Student: An exposed leucine lies near several charged side chains in a mostly helical site on our target, the YdhG-like domain-containing protein from Micromonosporaceae. The binder is an antibody Fv.

The target sequence is: MADLHAHRPADVDRFLAELNHPFKAEVVALRAIITGVDVRITEQIKWKAPSFSRGAYIATFNLRDRKRVHLVFHNPHLATIDSPLLEGAWPDRRMAYFADLTDVEAKRAELERVVAEIIRRSEAA

The starting design is: VH: EVQLVQSGAEVKKPGESLKISCKGSGYSFTSYFTGWVRQMPGKGLEWMGIILMKYDITRYSPSFQGQVTISADKSITTAYLQWSSLKASDTAMYYCARGLGKPSLYFAYWGQGTLVTVSS VL: DIVMTQTPLSSPVTLGQPASISCRSSQSLSGRSGSNLLSWLQQRPGQPPRLLIYKASTRASGVPDRFSGSGAGTDFTLKISRVEAEDVGVYYCMQLRKNPITFGGGTKVEIK

Co-folded model of the target and the binder:
């Protein structure tokens, strides 16, 4: 049985090298920010996109959206995290959007906080 | 030690092509944004664009889109700025710069500059 | 585009005295976390730009303590507490909040 939250950074590198997407630069930048929050974060390709976990899912890109940078947070603790980065009202998912590289930089600190908070709440449970 | 070493000054005529270089050393060249910045004589700074070679990414400021080509050769850790047909208004100092982190747009490490003079 | 306006255009300063440089942006430079996406660059005569301050108030590595940045939103200040001869040059603010990246017009610091 394959590890649900495997760590396959080489697969993510290869996927990104081959990716044809209008927001490829932003996806690369966001990957670096997310994985930089905690060395224990694992990454792999899921649903044809980079996906990040730490024992539970944190976030996965929606690369079918070609009009904006679309990051889907999906985690059981997400509804309890308040952030202007997070959009939507689903029980276990939120959307985050980024317009371009400068918007990624503008939202970097809040993204780092949200990712760290997801991990902290998951570990406390 | 992080270093960015640029090619030497150029004196050109309008209509000529030119390719200037920026060699990075002391770091993983392909994993950082390398940016290009123009400074026209007696003027301030203008952002031109960036390259990240690991993933074949290039982005231009709207003012420079279609006016220049940014490229790199990762085998010799060198970024390039290129014109197919120079204009007198291209006379300027050109700097390359590397971002603070991987990747980052906080340009922290700068080359010494390449003076390009275009005159008839 | 975000317009960056610097004042004064020139700041003649007596050695050992403070200097203060203002940068105003046409739109807020605050990110979602409250971070302010403004940098200060120094360009000494005949030299490339040098990063002094990023995120409005964080000194870059190797930058002396006499340089400090402050401000938020649309209004930012670079201060030099005691101007030294090597501080002569042009200082630029730069915003990283929105594409395209834009710079202020510069403030020349010179010894009077």
């Amino acid at each position: 049985m394959a590890d649900l939250h495997a760590h396959r950074p080489a697969d993510v590198d290869r996927f990104l090298a081959e990716l044809n997407h209008p927001f490829k630069a932003e996806v690369v930048a966001l990957r670096a920010i997310i994985t930089g929050v905690d060395v224990r974060i694992t990454e792999q390709i899921k649903w044809k996109a980079p996906s990040f976990s730490r024992g539970a899912y944190i976030a996965t890109f929606n690369l079918r959206d070609r009009k904006r940078v679309h990051l889907v947070f999906h985690n059981p603790h997400l509804a309890t995290i308040d952030s202007p980065l997070l959009e939507g009202a689903w029980p276990d998912r939120r959307m985050a959007y980024f317009a371009d590289l400068t918007d990624v930089e503008a939202k970097r600190a809040e993204l780092e906080r949200v990712v760290a908070e997801i991990i902290r709440r998951s570990e406390a449970a | 030690e992080v270093q960015l070493v640029q090619s030497g000054a150029e004196v050109k005529k309008p209509g000529e092509s030119l390719k200037i270089s920026c060699k990075g050393s002391g770091y993983s060249f392909t994993s950082y944004f390398t940016g290009w910045v123009r400074q026209m004589p007696g003027k301030g700074l203008e952002w031109m664009g960036i390259i990240l070679m690991k993933y074949d990414i290039t982005r231009y400021s709207p003012s420079f889109q279609g006016q220049v080509t940014i490229s790199a050769d990762k085998s010799i850790t060198t970024a390039y700025l290129q014109w197919s047909s120079l204009k007198a208004s291209d006379t300027a100092m050109y700097y390359c710069a590397r971002g603070l982190g991987k990747p980052s747009l906080y340009f922290a490490y700068w080359g010494q500059g390449t003076l390009v003079t275009v005159s008839s | 585009d975000i317009v960056m306006t610097q004042t004064p255009l020139s700041s003649p300063v007596t050695l050992g005295q403070p200097a203060s440089i203002s940068c105003r942006s046409s739109q807020s430079l605050s990110g979602r976390s409250g971070s302010n996406l403004l940098s200060w660059l120094q360009q000494r005569p005949g030299q490339p730009p040098r990063l002094l301050i990023y995120k409005a108030s964080t000194r870059a590595s190797g930058v002396p303590d006499r340089f400090s940045g402050s401000g938020a939103g649309t209004d930012f200040t670079l201060k030099i507490s005691r101007v030294e001869a090597e501080d002569v040059g042009v200082y630029y603010c730069m915003q990283l909040r929105k594409n395209p990246i834009t710079f202020g017009g510069g403030t020349k610091v010179e010894i009077k």

How should I read the comparisons?

Tutor: The structures and binding effects are model predictions, so experiments could show something different. Each design is compared with the reference, the best design so far. HC and LC mark the antibody's heavy and light chains, and residues without either label belong to the target, like that leucine, L101. Numbering is sequential along each chain.

Student: What does HC I57W do in CDR-H2?

Tutor: It is predicted to impair binding severely. HC I57 rests against K24, A25 and V28 on a target helix, whereas the tryptophan design cannot be placed on the target with confidence. The large ring may not fit there, though there are no reliable new contacts to confirm that.

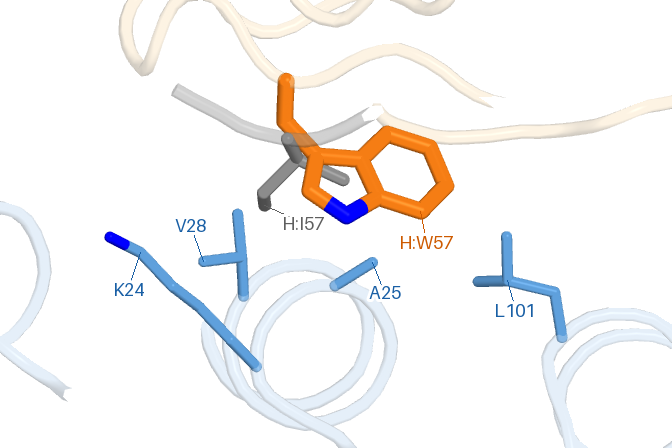
HC I57W is shown near K24, A25 and V28, with the old side chain gray, the new one orange and target residues blue. Each close-up shows one of several predicted models, with close polar atoms joined by dashes; only those that persist from model to model count as bonds in the text.

Student: And HC Y55V, in the same loop?

Tutor: Predicted affinity decreases. HC Y55 hydrogen bonds to D13 and R31 and lies against L16 and V28. Valine keeps those nonpolar contacts and the backbone hydrogen bond to K24, but loses the bonds to D13 and R31. HC K54 also ends up near the similarly charged R31. A small branched side chain seems a poor substitute for the ring.

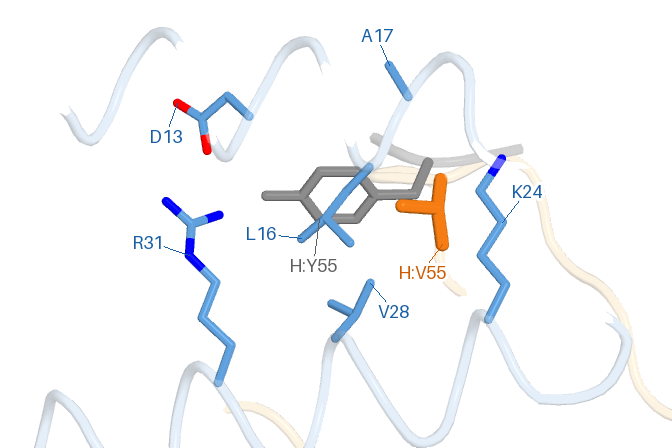
HC Y55V is shown among D13, L16, K24, V28 and R31.

Student: What about HC P103A in CDR-H3?

Tutor: That is predicted to improve binding, and it becomes the reference. Like proline, alanine touches A29 and makes a backbone hydrogen bond to R108. The gains lie elsewhere: HC Y55 meets A17, HC Y106 meets E105, and LC S33 hydrogen bonds to E110. Removing proline's backbone constraint may let the interface settle more comfortably.

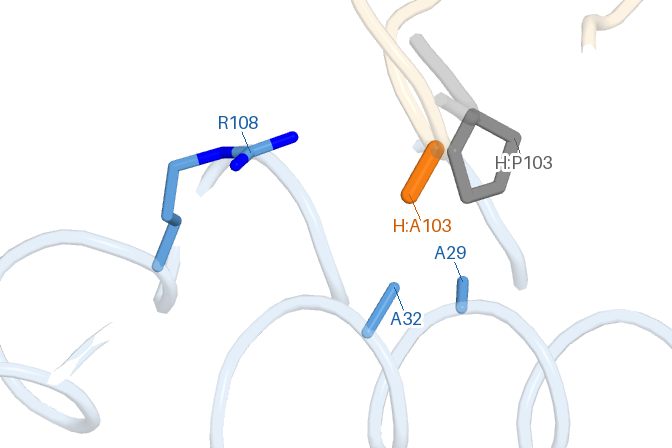
HC P103A appears beside A29, A32 and R108.

Student: With that alanine in place, how does HC Y55M fare?

Tutor: The calculation disfavors it. Methionine still reaches D13, L16, A17 and V28, but the hydrogen bonds to D13, R31 and K24 disappear, and HC K54 again approaches R31. Since both valine and methionine fall short, nonpolar character alone appears insufficient at this position.

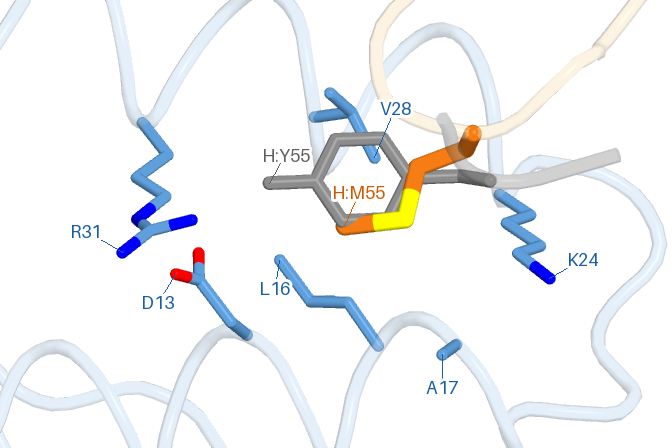
HC Y55M is drawn with D13, L16, A17, V28 and R31.

Student: What happens with LC S33T in CDR-L1?

Tutor: Predicted affinity is about the same, so serine stays. Threonine gives up the hydrogen bond to E110 while still touching that residue, adds contact with P84, and bonds to the backbone of A106. Meanwhile, LC R32 and LC R97 lose contacts with A106. The gains and losses plausibly cancel.

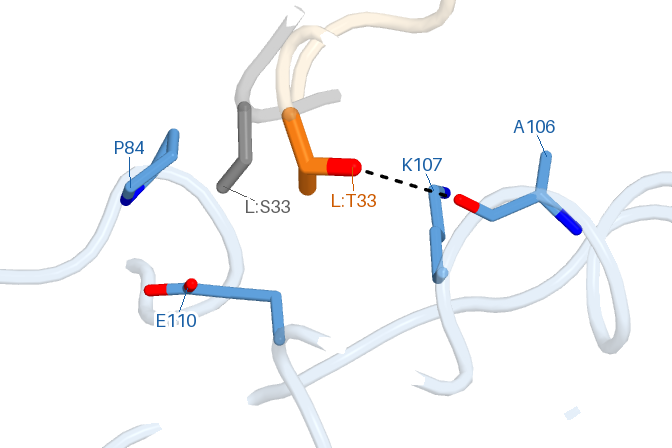
LC S33T is shown near P84, A106 and E110, with the old binder laid onto the new pose.

Student: And LC N99D in CDR-L3?

Tutor: It is predicted to diminish binding. Both residues make a backbone hydrogen bond to T102, but aspartate also brings a negative charge up against D100. Asparagine and aspartate have nearly the same shape, so repulsion is a likely cause. Hydrogen bonds from LC R32 to A106 and from LC S33 to E110 are lost too.

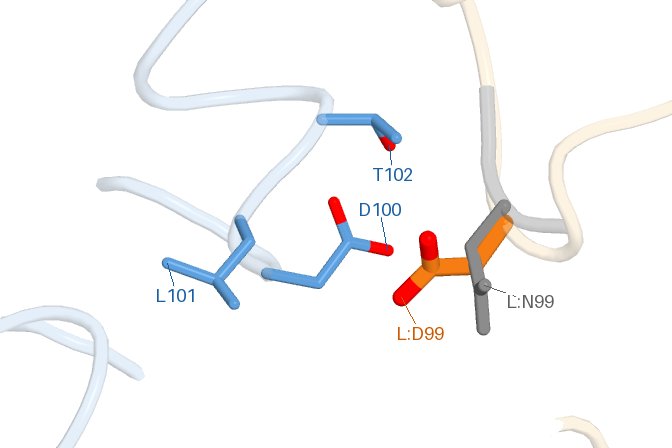
LC N99D appears next to the target's D100, L101 and T102.

Student: How does LC I101L, also in CDR-L3, compare?

Tutor: It is favored by the calculation and joins HC P103A in the reference. Either side chain only grazes T102, so the local contacts don't explain the result. Farther away, HC L52 gains contact with V28 and HC K102 gains a backbone hydrogen bond to R108. HC Y55 loses its contacts with D13, and now leans on K24 without hydrogen bonding to it.

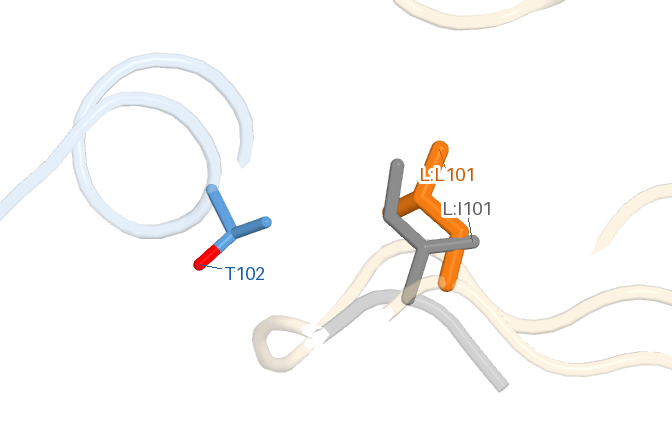
LC I101L is shown beside T102.

Student: What does LC S33Q do to this reference?

Tutor: It leaves predicted binding essentially unchanged and is not kept. Here serine only brushes A109 and E110, while the longer glutamine lies against P84 and E110. As with threonine, reaching more of the surface brings no clear benefit.

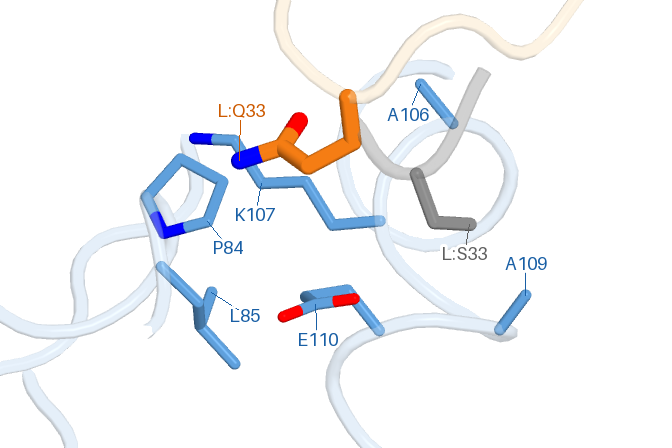
LC S33Q is drawn with P84, A109 and E110 among the nearby target residues.

Student: And LC L37Y, farther along CDR-L1?

Tutor: Predicted affinity decreases sharply. Leucine sits against E105 and A106. Tyrosine keeps those contacts and adds hydrogen bonds to the backbone of both, while the heavy chain gains hydrogen bonds too, so the contacts don't account for the drop. Accommodating the larger, more polar ring might carry a cost. Extra hydrogen bonds in a model are no guarantee of a better design.

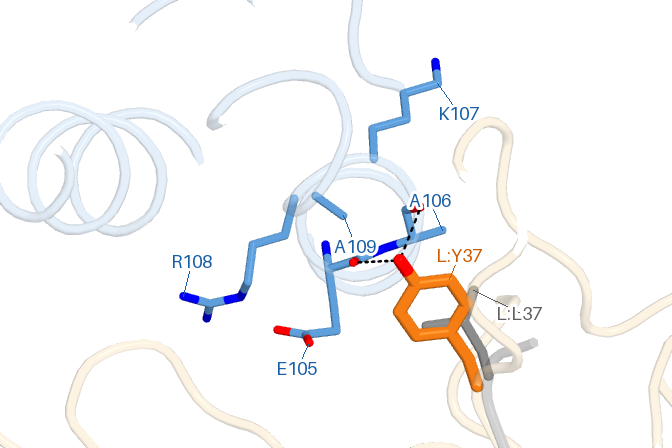
LC L37Y is shown along the target stretch from E105 to A109.

Student: What comes of HC S104G + HC L105S in CDR-H3?

Tutor: The pair is strongly disfavored by the calculation. In the reference, HC S104 skims E105 and R108, while HC L105 nestles against the target's L101 and T102 and makes a backbone hydrogen bond to E105. The variant has no reliable placement on the target. Serine removes nonpolar bulk and glycine may loosen the loop, but their effects can't be separated here.

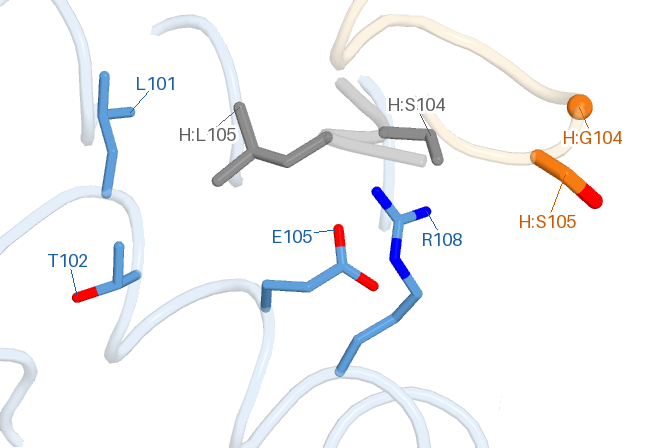
HC S104G + HC L105S is laid onto the earlier design's pose, near the target's L101, T102, E105 and R108.

Student: How about LC N99L?

Tutor: The calculation has no real preference, so asparagine stays. It now makes only glancing contact with D100 and T102, whereas leucine rests against T102. That an uncharged replacement is tolerated fits the idea that aspartate's problem is its charge.

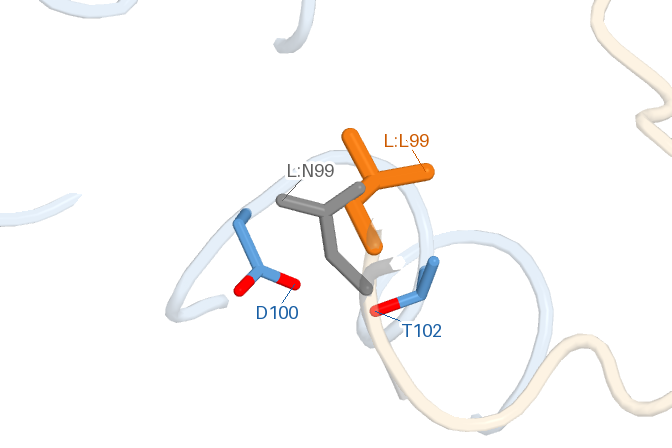
LC N99L appears alongside D100 and T102.

Student: What does HC L52V do in CDR-H2?

Tutor: Predicted affinity holds roughly steady, and the reference keeps leucine. The shorter valine scarcely reaches A25 and V28, where leucine makes fuller contact with V28. That particular contact seems to contribute little.

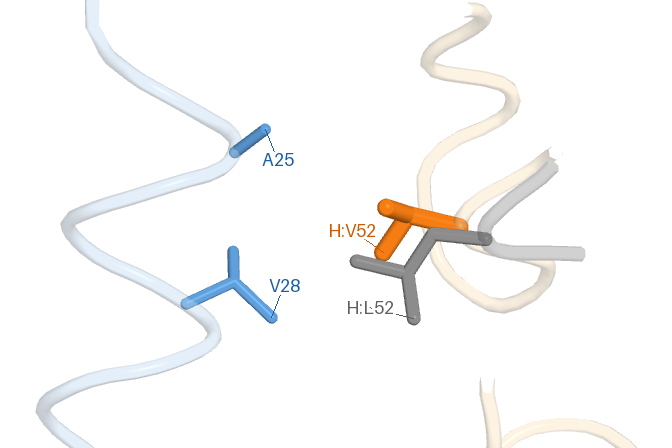
HC L52V is shown with A25 and V28.

Student: And HC Y55W?

Tutor: It is predicted to bind about as well as the reference, which keeps tyrosine. In this reference, HC Y55 lies against L16, A17, K24 and V28, and tryptophan covers much the same patch, with D13 in place of K24. Taken with valine and methionine, this suggests that a broad aromatic ring matters more than tyrosine's hydroxyl, although those comparisons use different references.

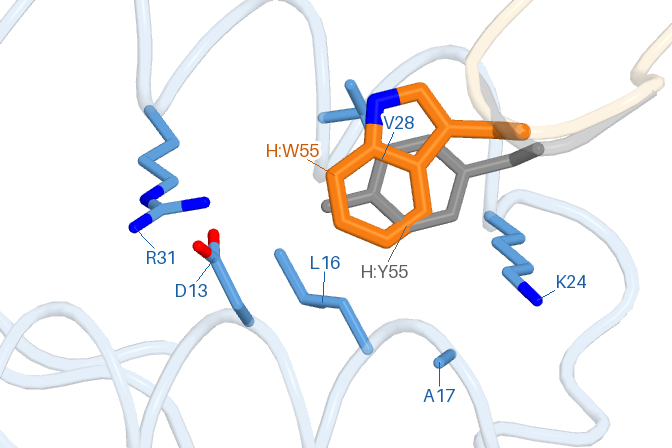
HC Y55W is drawn among D13, L16, A17, K24 and V28.

Student: What is the effect of HC R59N, also in CDR-H2?

Tutor: This substitution is predicted to impair binding. Arginine forms a salt bridge with E26. Asparagine, shorter and neutral, loses it and touches the target's L101 instead, and HC Y55 loses contact with K24. The new contact apparently doesn't make up for the lost charge pair.

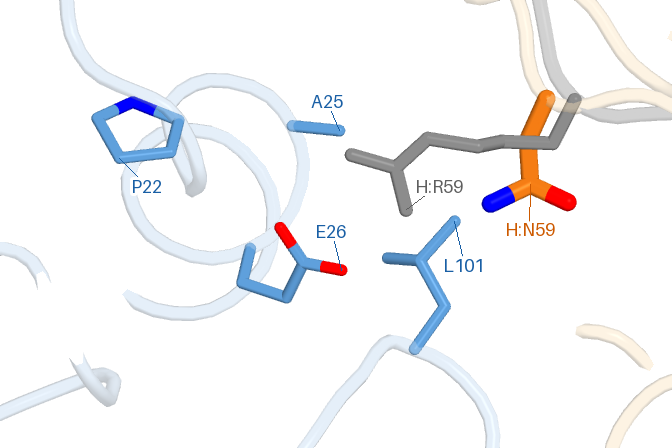
HC R59N is shown near the target's P22, A25, E26 and L101.

Student: How does LC R32I + LC N99S fare, with one substitution in CDR-L1 and the other in CDR-L3?

Tutor: Together they are predicted to boost binding, and both enter the reference. LC R32 hydrogen bonds to the backbone of P84 but holds its positive charge close to K107. Isoleucine gives up that bond and fits against P84, L85, K107 and E110, preserving the backbone-to-backbone hydrogen bond with A106. LC S99, like the asparagine it replaces, hardly meets T102. Elsewhere, HC R59 bonds to the backbone of P22 and LC S33 to E110. Less repulsion and broader nonpolar contact are a plausible explanation, but neither substitution is assessed alone, so the credit belongs to the pair.

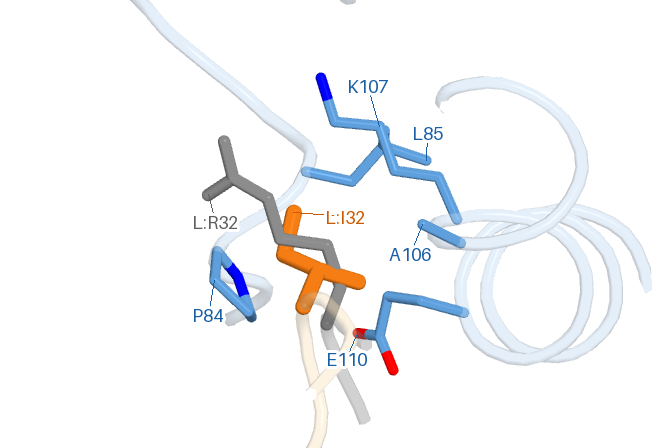
LC R32I is shown with P84, L85, A106, K107 and E110.

Student: What about HC I57Y?

Tutor: Predicted affinity decreases, so isoleucine stays. Tyrosine retains the contacts with K24 and A25 and adds a hydrogen bond to the backbone of P22, which leaves the decline unexplained by contacts alone. Alongside the tryptophan result, it suggests that this position accommodates aromatic bulk poorly.

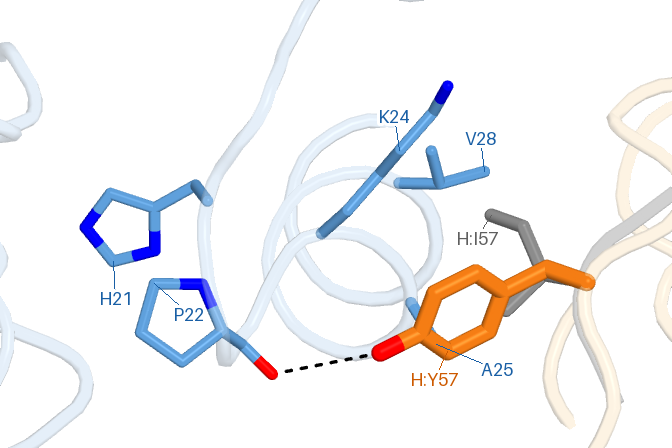
HC I57Y appears near P22, K24, A25 and V28.

Student: Which design ranks best overall?

Tutor: The one carrying HC P103A + LC R32I + LC N99S + LC I101L. The calculation favors it strongly over the start, and its interface is predicted with confidence.

Its sequence is: VH: EVQLVQSGAEVKKPGESLKISCKGSGYSFTSYFTGWVRQMPGKGLEWMGIILMKYDITRYSPSFQGQVTISADKSITTAYLQWSSLKASDTAMYYCARGLGKASLYFAYWGQGTLVTVSS VL: DIVMTQTPLSSPVTLGQPASISCRSSQSLSGISGSNLLSWLQQRPGQPPRLLIYKASTRASGVPDRFSGSGAGTDFTLKISRVEAEDVGVYYCMQLRKSPLTFGGGTKVEIK

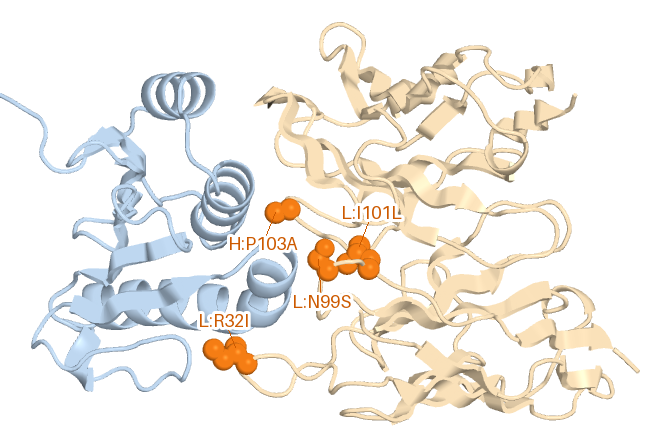
The whole final complex is shown with the target pale blue, the binder pale orange and the side chains that differ from the start as orange spheres.

Student: So what does this target want from a binder?

Tutor: Along the helices bearing L16 and V28, the predictions favor a large aromatic residue at HC 55 and a compact aliphatic one, isoleucine, at HC 57. They also favor a long, positive side chain at HC 59 to pair with E26. In CDR-H3, alanine is preferred to proline at HC 103, and HC S104 and HC L105 are best kept together. That leucine joins HC F33 against the target's L101, while the loop makes backbone hydrogen bonds to E105 and R108.

On the light chain, the predictions favor leucine at LC 37, against E105 and A106, and leucine at LC 101. Isoleucine at LC 32, facing P84, L85 and K107, is favored in combination with serine at LC 99. LC 33 and HC 52 tolerate the alternatives examined.

They argue against aromatic bulk at HC 57 or LC 37, a negative charge at LC 99 beside D100, and giving up either the ring at HC 55 or the salt bridge at HC 59.